# Designing a minibinder against tRNA1(Val) (adenine(37)-N6)-methyltransferase

The target is the bacterial enzyme tRNA1(Val) (adenine(37)-N6)-methyltransferase, which methylates an adenine in a transfer RNA; the chain used here may be one domain of it. The binder is an 88-residue minibinder. All structures and outcomes below are computed, not measured, and the predicted effects on binding may be wrong.

Target sequence: MDHENEMIKTDETVDAFFDDRIRIIQKKSGYRFSVDSMLLSHFVEVKEGSRVADLGSGSGVISIILAHRFASSRIEGVEIQEDLADMAGRSVRLNDYQDRVRINHCDVKRVKKIFETKSMDAVVFNPPYRKLDSGQINPDHERAVARHEVKGALTDFLAAASYLLKDWGTASIIYPATRGAGLIYHMRKNNIEPKKVRMVHSKMSSRAEFILVEGVKGGGEELFVMPPLFIYEEDGEYSDEMKALFKDISRPR

The site on the target mixes greasy and charged surface. F17, F33, M38 and F246 offer hydrophobic contact, and Y232 and Y238 add aromatic rings that can also hydrogen-bond. Around them lie acidic residues (D15, D19, D20, E209, D235, E237) and basic ones (R32, K203, K243, K247).

Starting binder sequence: MKEVKFSKEYITKSGKKVIVTASAFMGFASLILFDANDPSDIMYPDMFSAKNLLENLEYKPDEVDDEQYEMLKEVLKEFEKKYKKELK

Predicted complex (target, then binder):
């Protein structure tokens, strides 16, 4: 019996990724991380030794990938749900990153209770949002409620990011492409200037699904728009760029 | 893990031609259902662990109907059978 079985509950699985380099504990039903977390984890660039906050860390997958990609980095996950924070902490230990990754059970709105201002070199988050293809029964009502909920959560995450970031620190965010204007607006309202953006499409002929943005606290204007990323080939297999992304994350570090 | 792929075409009860593609690369499995005549119309995309294929589809996703769910399960079973050694 390997170490993994001792660390999981009966309603959990251990999912292995990147040729078994990274293992994540997840629930058999309910919340599971998705491709957007993978995309964000690869999009992030930080210097060695950076202190990074992963806001809304969920399963901990972003924190673990960042620890793998960036030697000597210190990652602080922030997760409001106790069950998710516990699972993520066990995943951190499963991957032997407990010396560099800590998962904090904390509300993003209360990060100042556990962290000093300007204490992070980078902040990363995939804020909660309503999926576009689910539950649009009454467009007028559901659109108003959904926009309000998404807007409130985003602004809380950006306020936390602004508090945590050192001057010239970076924020890296993935968000629905359809709400990209709101993301850009609220980043700037929080003194986090968007500097780099990448649109993500399912296929070449599809409209964008996600927007990836890197911003700089206290940064000046000028935005670089990167070439788009396509997740799938027309026949439904992963694109060459997605495969390269998986290979890059899996590299020994 | 070596890249592996399996696709199957279906005619739905409504007469629509759809394709289900399963693939795996580096421990990631993809399962996607899309319109054969408009491949940009992706009706179901999913990513999960290649080692837990059928467990990841134990429950019907909200995005698909019963007919689509049976297609997805059939493709995963055939994919796992065909590439049993590669998927470990």
């Amino acid at each position: 019996m390997d170490h993994e079985n001792e660390m999981i509950k009966t309603d959990e699985t251990v999912d292995a990724f990147f040729d078994d380099r990274i293992r994540i504990i997840q629930k058999k039903s309910g919340y599971r991380f998705s491709v957007d977390s993978m995309l964000l984890s690869h999009f992030v660039e930080v210097k060695e030794g950076s202190r990074v906050a992963d806001l809304g860390s969920g399963s901990g997958v972003i924190s673990i990938i960042l620890a793998h990609r960036f030697a000597s980095s210190r990652i602080e996950g922030v997760e409001i749900q106790e069950d998710l924070a516990d699972m993520a902490g066990r995943s951190v230990r499963l991957n032997d990153y407990q010396d560099r990754v800590r998962i904090n059970h904390c509300d993003v709105k209360r990060v100042k209770k556990i962290f000093e201002t300007k204490s992070m070199d980078a902040v990363v988050f995939n804020p909660p949002y309503r999926k576009l293809d689910s539950g649009q029964i009454n467009p007028d009502h559901e659109r108003a409620v959904a926009r309000h909920e998404v807007k409130g959560a985003l602004t809380d995450f950006l306020a936390a990011a602004s508090y945590l970031l050192k001057d010239w620190g970076t924020a890296s965010i993935i968000y629905p492409a359809t709400r990209g204007a709101g993301l850009i607006y609220h980043m700037r309202k929080n003194n986090i200037e968007p500097k780099k953006v990448r649109m993500v499409h399912s296929k070449m002929s599809s409209r964008a699904e996600f927007i990836l943005v890197e911003g700089v606290k206290g940064g000046g204007e000028e935005l670089f728009v990167m070439p788009p990323l396509f997740i799938y080939e027309e026949d439904g297999e992963y694109s060459d760029e997605m495969k390269a992304l998986f290979k890059d994350i899996s590299r020994p570090r | 893990m070596k890249e592996v792929k399996f696709s199957k075409e279906y005619i739905t009860k409504s007469g629509k031609k759809v394709i289900v593609t399963a693939s795996a690369f580096m421990g990631f499995a993809s399962l996607i259902l899309f319109d054969a005549n408009d491949p940009s119309d992706i009706m179901y995309p999913d990513m999960f662990s290649a080692k837990n294929l059928l467990e990841n589809l134990e429950y019907k996703p909200d995005e698909v109907d019963d007919e689509q769910y049976e297609m997805l399960k059939e493709v995963l079973k055939e994919f796992e059978k065909k590439y049993k050694k590669e998927l470990k």

In the starting model, the binder's strands supply most of the contacts. F25 and F28 cover hydrophobic surface around the target's F246, K5 pairs with D235, and E3 pairs with K243. Each variant below is compared with the baseline, the best design so far. Every replacement is in the binder.

1. The first variant combines F25->A and I32->Q, both on the binder's central strands, and the calculation strongly disfavors it. In the baseline, F25 lies against the target's K243, F246 and K247, while I32 touches Y232 and G236. The model no longer places either new side chain reliably, so the new contacts can't be read. A likely reason is lost hydrophobic surface: alanine is much smaller than phenylalanine, and glutamine is polar where isoleucine was not. The two effects can't be separated. The baseline stays the starting design.

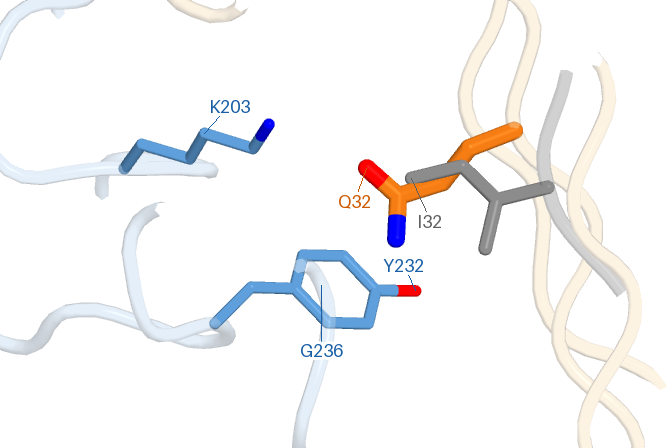
Close-up of I32->Q near the target's K203, Y232 and G236, with the old side chain gray, the new one orange and the target's residues blue. These views use one predicted model apiece and draw its polar contacts as dashes; the description keeps to bonds found in a majority of the models.

2. Next come E3->V and S40->L, in two loops of the binder, and the variant ranks lower than the baseline. E3 forms a salt bridge with the target's K243, although it also sits near the like-charged E237. V3 still touches K243 but, being uncharged, can't form that bridge, which may be part of the cost. L40 keeps the contacts S40 had with S205 and S206. Elsewhere, the binder's M1 and M26 lose hydrogen bonds to D19. The baseline is unchanged.

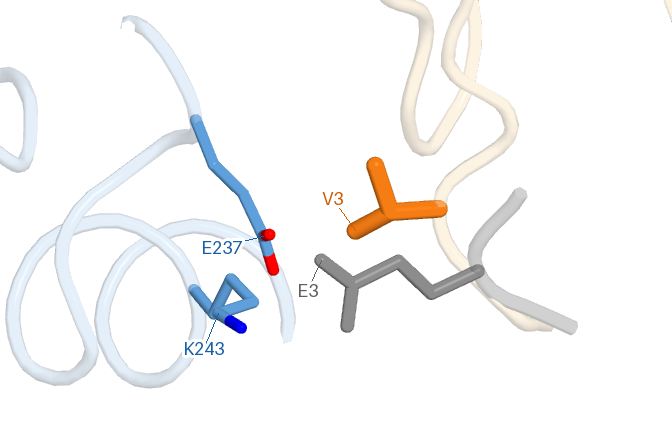
Close-up of E3->V beside the target's E237 and K243.

3. This variant carries E3->M, F25->W and I42->L, and the modelled interaction gets weaker. W25 keeps all of F25's contacts and adds the target's Y238. M3 swaps the salt bridge to K243 for contact with Y238, and L42 loses the touch on K203 that I42 had. The whole binder also shifts on the target, and T21 gives up its hydrogen bond to the backbone of D235. Losing the charge at position 3 may contribute, but with three replacements and a moved pose, no single cause stands out. The baseline remains the starting design.

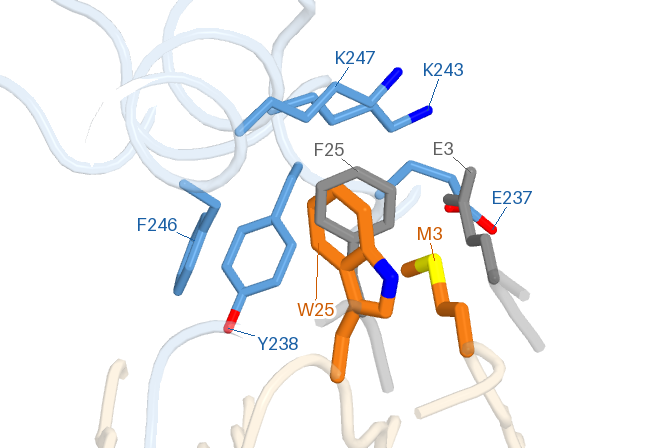
Close-up of F25->W and E3->M around the target's E237, Y238, K243, F246 and K247.

4. S23->V, on a strand facing the target, is paired with D46->E on a neighboring strand; the pair is predicted to be helpful and becomes the new baseline. S23 rested against the target's E237, whereas V23 rests against Y238. A nonpolar side chain plausibly suits that aromatic ring better than a small polar one. Residue 46 makes only marginal contact with Y232 before and after. Nearby, the binder's E3 gains a hydrogen bond to the backbone of Y238 and K5 gains a salt bridge with E237, though N52 loses its hydrogen bond to D15.

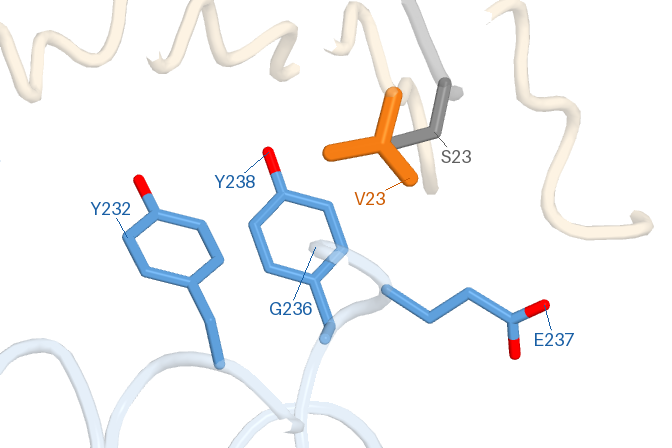
Close-up of S23->V near the target's Y232, G236, E237 and Y238.

5. With E3->S, V23->N and F25->I together, the calculation sees essentially no change. S3 loses the salt bridge to the target's K243, as an uncharged side chain must. N23, however, gains hydrogen bonds to the backbone of G236 and Y238, and I25 keeps most of F25's contacts, missing only K247. The binder's S30 also loses its hydrogen bonds to Y232 and Y238. Gains and losses may roughly cancel, which leaves the separate effects hidden. The baseline is kept.

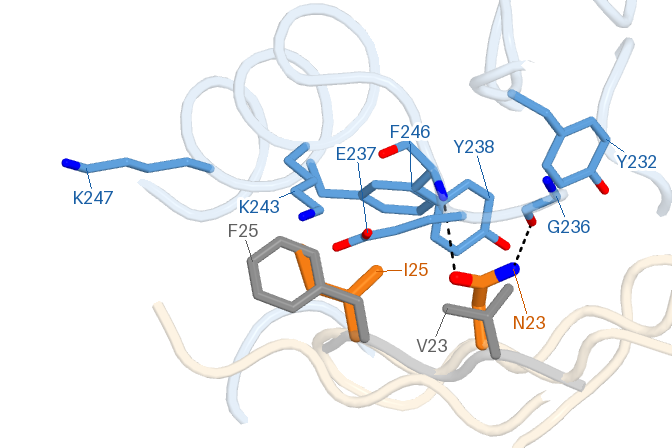
Close-up of F25->I and V23->N among the target's Y232, G236, E237, Y238, K243, F246 and K247.

6. A29->V and M47->A, on two strands, join Y59->L in a loop, and the variant is expected to reduce affinity. M47 reaches the target's V35, M38, Y238 and F246; A47 touches only F33. The shorter side chain offers less hydrophobic surface, a reasonable explanation for at least some of the loss. V29 stays at the edge of Y238 much as A29 did, and L59 picks up a contact with S29. The baseline does not move.

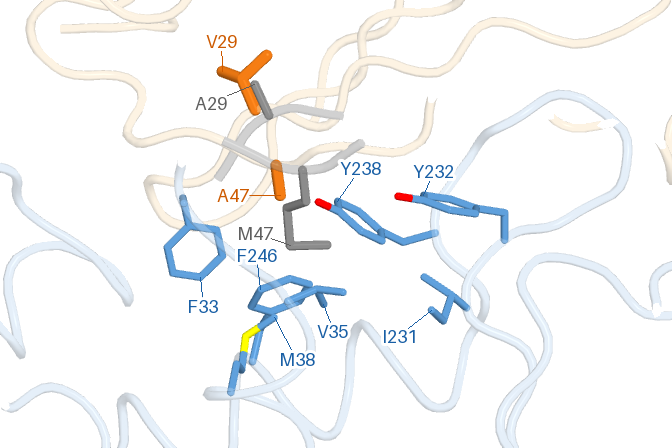
Close-up of M47->A and A29->V by the target's F33, V35, M38, I231, Y232, Y238 and F246.

7. V23->T on the strand and L53->I on the first helix are predicted to be harmful together. V23 has firm contact with the target's Y238, but T23 only grazes G236, E237 and Y238. Threonine is about the same size as valine yet more polar, so it may be a poorer partner for the ring. Residue 53 has no lasting contact with the target in either form. The binder's S30 also loses its backbone hydrogen bond to Y238. The baseline carries on unchanged.

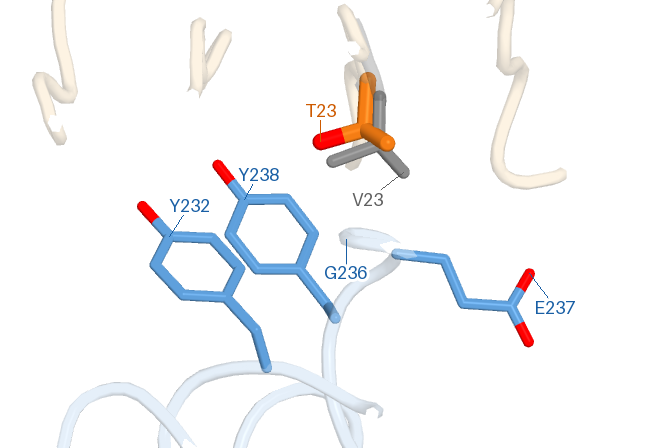
Close-up of V23->T near the target's Y232, G236, E237 and Y238.

8. Here E3->D keeps the charge while shortening the side chain, and I42->K adds a charge in another loop; the variant is disfavored by the calculation. D3 retains the salt bridge to the target's K243 but not the hydrogen bond E3 made to the backbone of Y238, perhaps because it is shorter. K42 trades contact with K203 for S202 and Y232. Farther away, the binder's K5 loses its salt bridge with E237. Which replacement costs more is unclear, and the baseline holds.

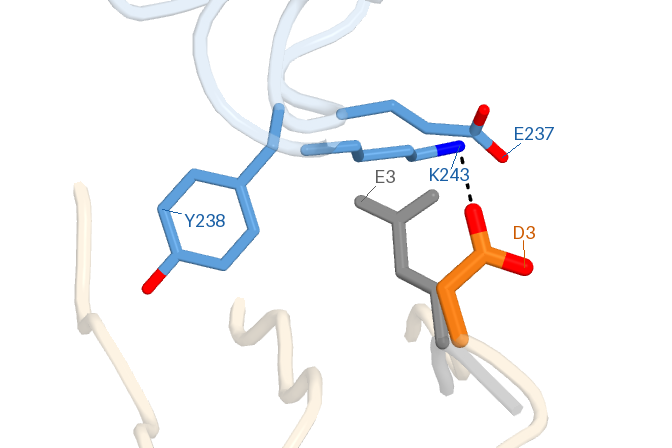
Close-up of E3->D beside the target's E237, Y238 and K243.

9. F28->R and P45->A, on separate strands, make a variant that ranks far lower. F28 is surrounded by the target's F17, F18, F33, M38 and F246, while P45 makes only slight contact with S202. The model can't settle where either new side chain goes. A charged arginine among so many hydrophobic residues is a likely problem, though the role of A45 is not isolated. The baseline stays in place.

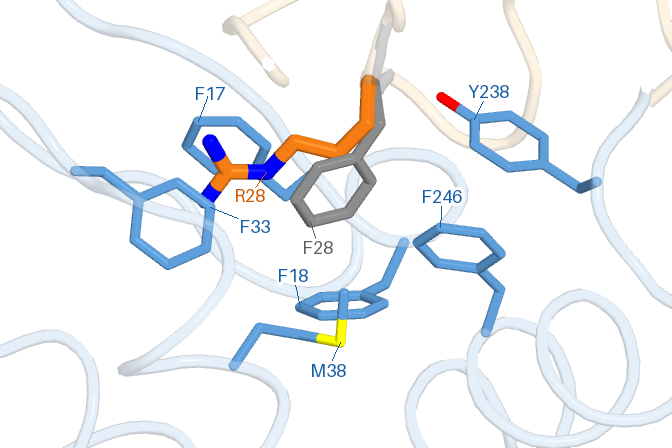
Close-up of F28->R, laid onto the earlier design's pose, with the target's F17, F18, F33, M38, Y238 and F246.

10. F34->W on a strand, K51->R in a loop and N56->S on the first helix are together expected to enhance affinity, and all three are carried into the new baseline. F34 only brushed the target's K203 and E234, while the larger W34 settles against K203, D235 and G236. R51 keeps K51's hydrogen bond to the backbone of V14 and adds salt bridges with E4 and D20, although the target's like-charged R23 is close. S56 gives up N56's hydrogen bond to R32. More aromatic surface and better charge pairing fit the gain, but neither is tested alone.

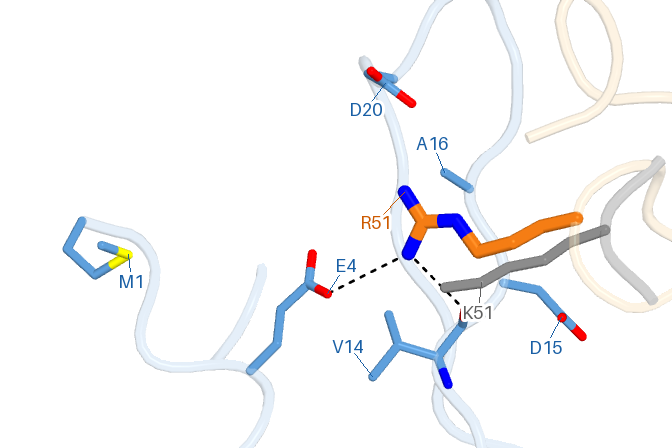
Close-up of K51->R near the target's M1, E4, V14, D15, A16 and D20.

11. The next replacements are G27->S and S40->G in loops and F48->I on a strand, and the modelled interaction weakens. S27 gains contact with the target's F17 and a hydrogen bond to the backbone of F18. I48, smaller than F48, has only faint contact with R32, and G40 loses S40's contact with S205. The pose shifts too, and the binder's M26 loses its backbone hydrogen bonds to F18 and D19 along with its contact with F246. The local gain at S27 evidently doesn't offset the rest. The baseline is retained.

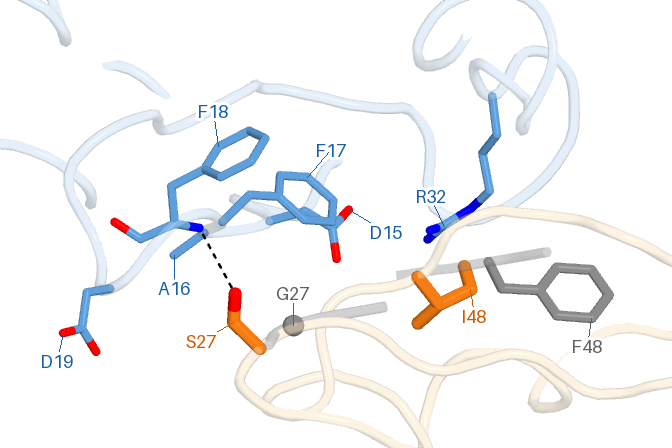
Close-up of G27->S and F48->I around the target's D15, A16, F17, F18, D19 and R32.

12. F25->Y, E46->K and F48->Y, all on strands, leave the predicted ranking about level. Y25 keeps its place against the target's Y238, K243 and F246, losing only K247. E46 has a salt bridge with K131 in this baseline; K46, now carrying the same charge as K131, has none. Y48 loses F48's contact with R32. The contacts alone don't show what balances these losses. The baseline stays as it was.

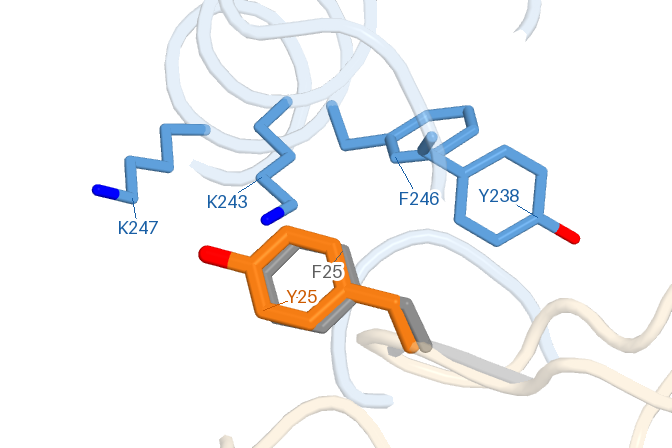
Close-up of F25->Y with the target's Y238, K243, F246 and K247.

13. V23->L and A29->R sit on adjacent strands, and the pair is predicted to be very harmful. That is surprising from the contacts at position 23, since L23 touches the target's Y232, G236 and E237 as well as Y238. R29 remains at the margin of Y238, like A29. Elsewhere, the binder's K5 loses its salt bridge with D235 and E46 loses the one with K131. These losses may matter, but the contacts don't fully explain so large a drop. The baseline is not replaced.

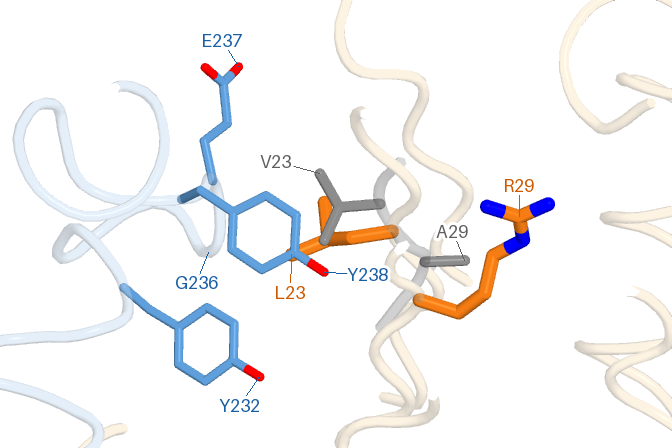
Close-up of V23->L and A29->R by the target's Y232, G236, E237 and Y238.

14. S30->F on a central strand and N52->Y in a loop form a variant that the calculation rates much worse. S30's side chain hydrogen-bonds to the target's Y232 and Y238, and its backbone also bonds to Y238. N52 hydrogen-bonds to D15 and to the backbone of V14. Neither new side chain has a dependable modelled position. Phenylalanine is bulky and its side chain can't replace serine's hydrogen bonds, a plausible part of the damage. The baseline continues.

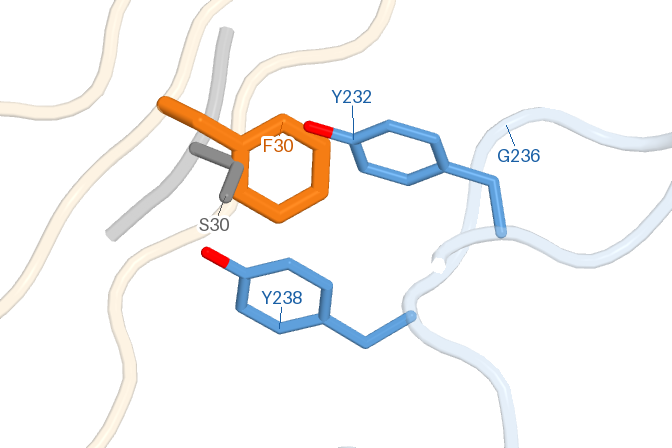
Close-up of S30->F near the target's Y232, G236 and Y238.

15. T21->V and P45->K, on two strands of the binder, rank higher together and set a new baseline. V21 keeps T21's contact with the target's G236. P45 barely met S202, whereas K45 lies along S202 and E209 and forms a salt bridge with E209. Opposite charges meeting there offer a sensible reason for the gain, even though the binder's E46 and E63 lose salt bridges with K131. The contribution of V21 is not isolated.

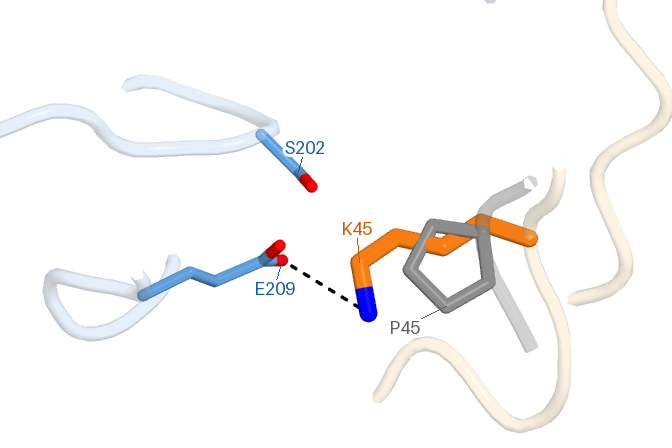
Close-up of P45->K beside the target's S202 and E209.

16. S49->Y on a strand, R51->N in a loop and E55->M on the first helix are predicted to be harmful in combination. Y49 gains contact with the target's R32 and F33 and hydrogen bonds to the backbone of F33 and S34, but loses S49's hydrogen bond to D15. N51 bonds to D15, yet, being uncharged, it can't keep R51's salt bridge with D20. That lost pairing may outweigh the new contacts. E55 had only a slight touch on K28, and M55 has none. The baseline is kept.

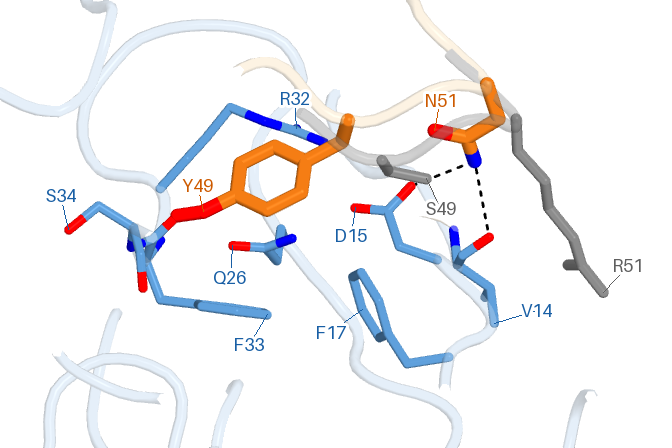
Close-up of S49->Y and R51->N around the target's V14, D15, F17, Q26, R32, F33 and S34.

The best design overall is therefore the variant with T21->V and P45->K, built on the two earlier improvements. It differs from the start by T21->V, S23->V, F34->W, P45->K, D46->E, K51->R and N56->S, and its predicted binding is far better than the start's.

Final binder sequence: MKEVKFSKEYITKSGKKVIVVAVAFMGFASLILWDANDPSDIMYKEMFSARNLLESLEYKPDEVDDEQYEMLKEVLKEFEKKYKKELK

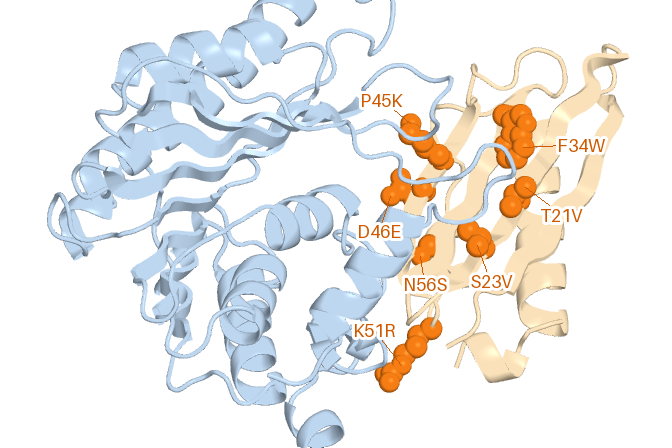
The whole final complex, with the target pale blue, the binder pale orange and the side chains that differ from the start shown as orange spheres.

What does this target want from a binder? The predictions favor a hydrophobic core flanked by well-matched charges. F28 sits deepest among the target's F17, F33, M38 and F246, and a charge there appears costly. Position 25 wants a sizeable hydrophobic or aromatic side chain: tyrosine and isoleucine appear in variants that hold level, while alanine appears in one that falls far. M47 and I32 seem best left hydrophobic, and W34 adds useful-looking contact with K203, D235 and G236.

Position 23, facing Y238, looks best as valine. Threonine and leucine both appear in variants that rank lower, and asparagine in one that breaks even. S30 should probably stay small and able to hydrogen-bond to Y232 and Y238.

At the edges, charge should answer charge: K5 toward D235, K45 toward E209 and R51 toward D20. E3 pairs with K243, and valine, methionine and aspartate there all come with lower ranks, although serine comes with no change. N52, bonded to D15, is best left alone. What to avoid is burying charge in the core, shrinking its large side chains, or trading a salt bridge for looser contact. Most replacements were tested in groups, so these remain cautious lessons, and extra contacts alone don't guarantee a better prediction.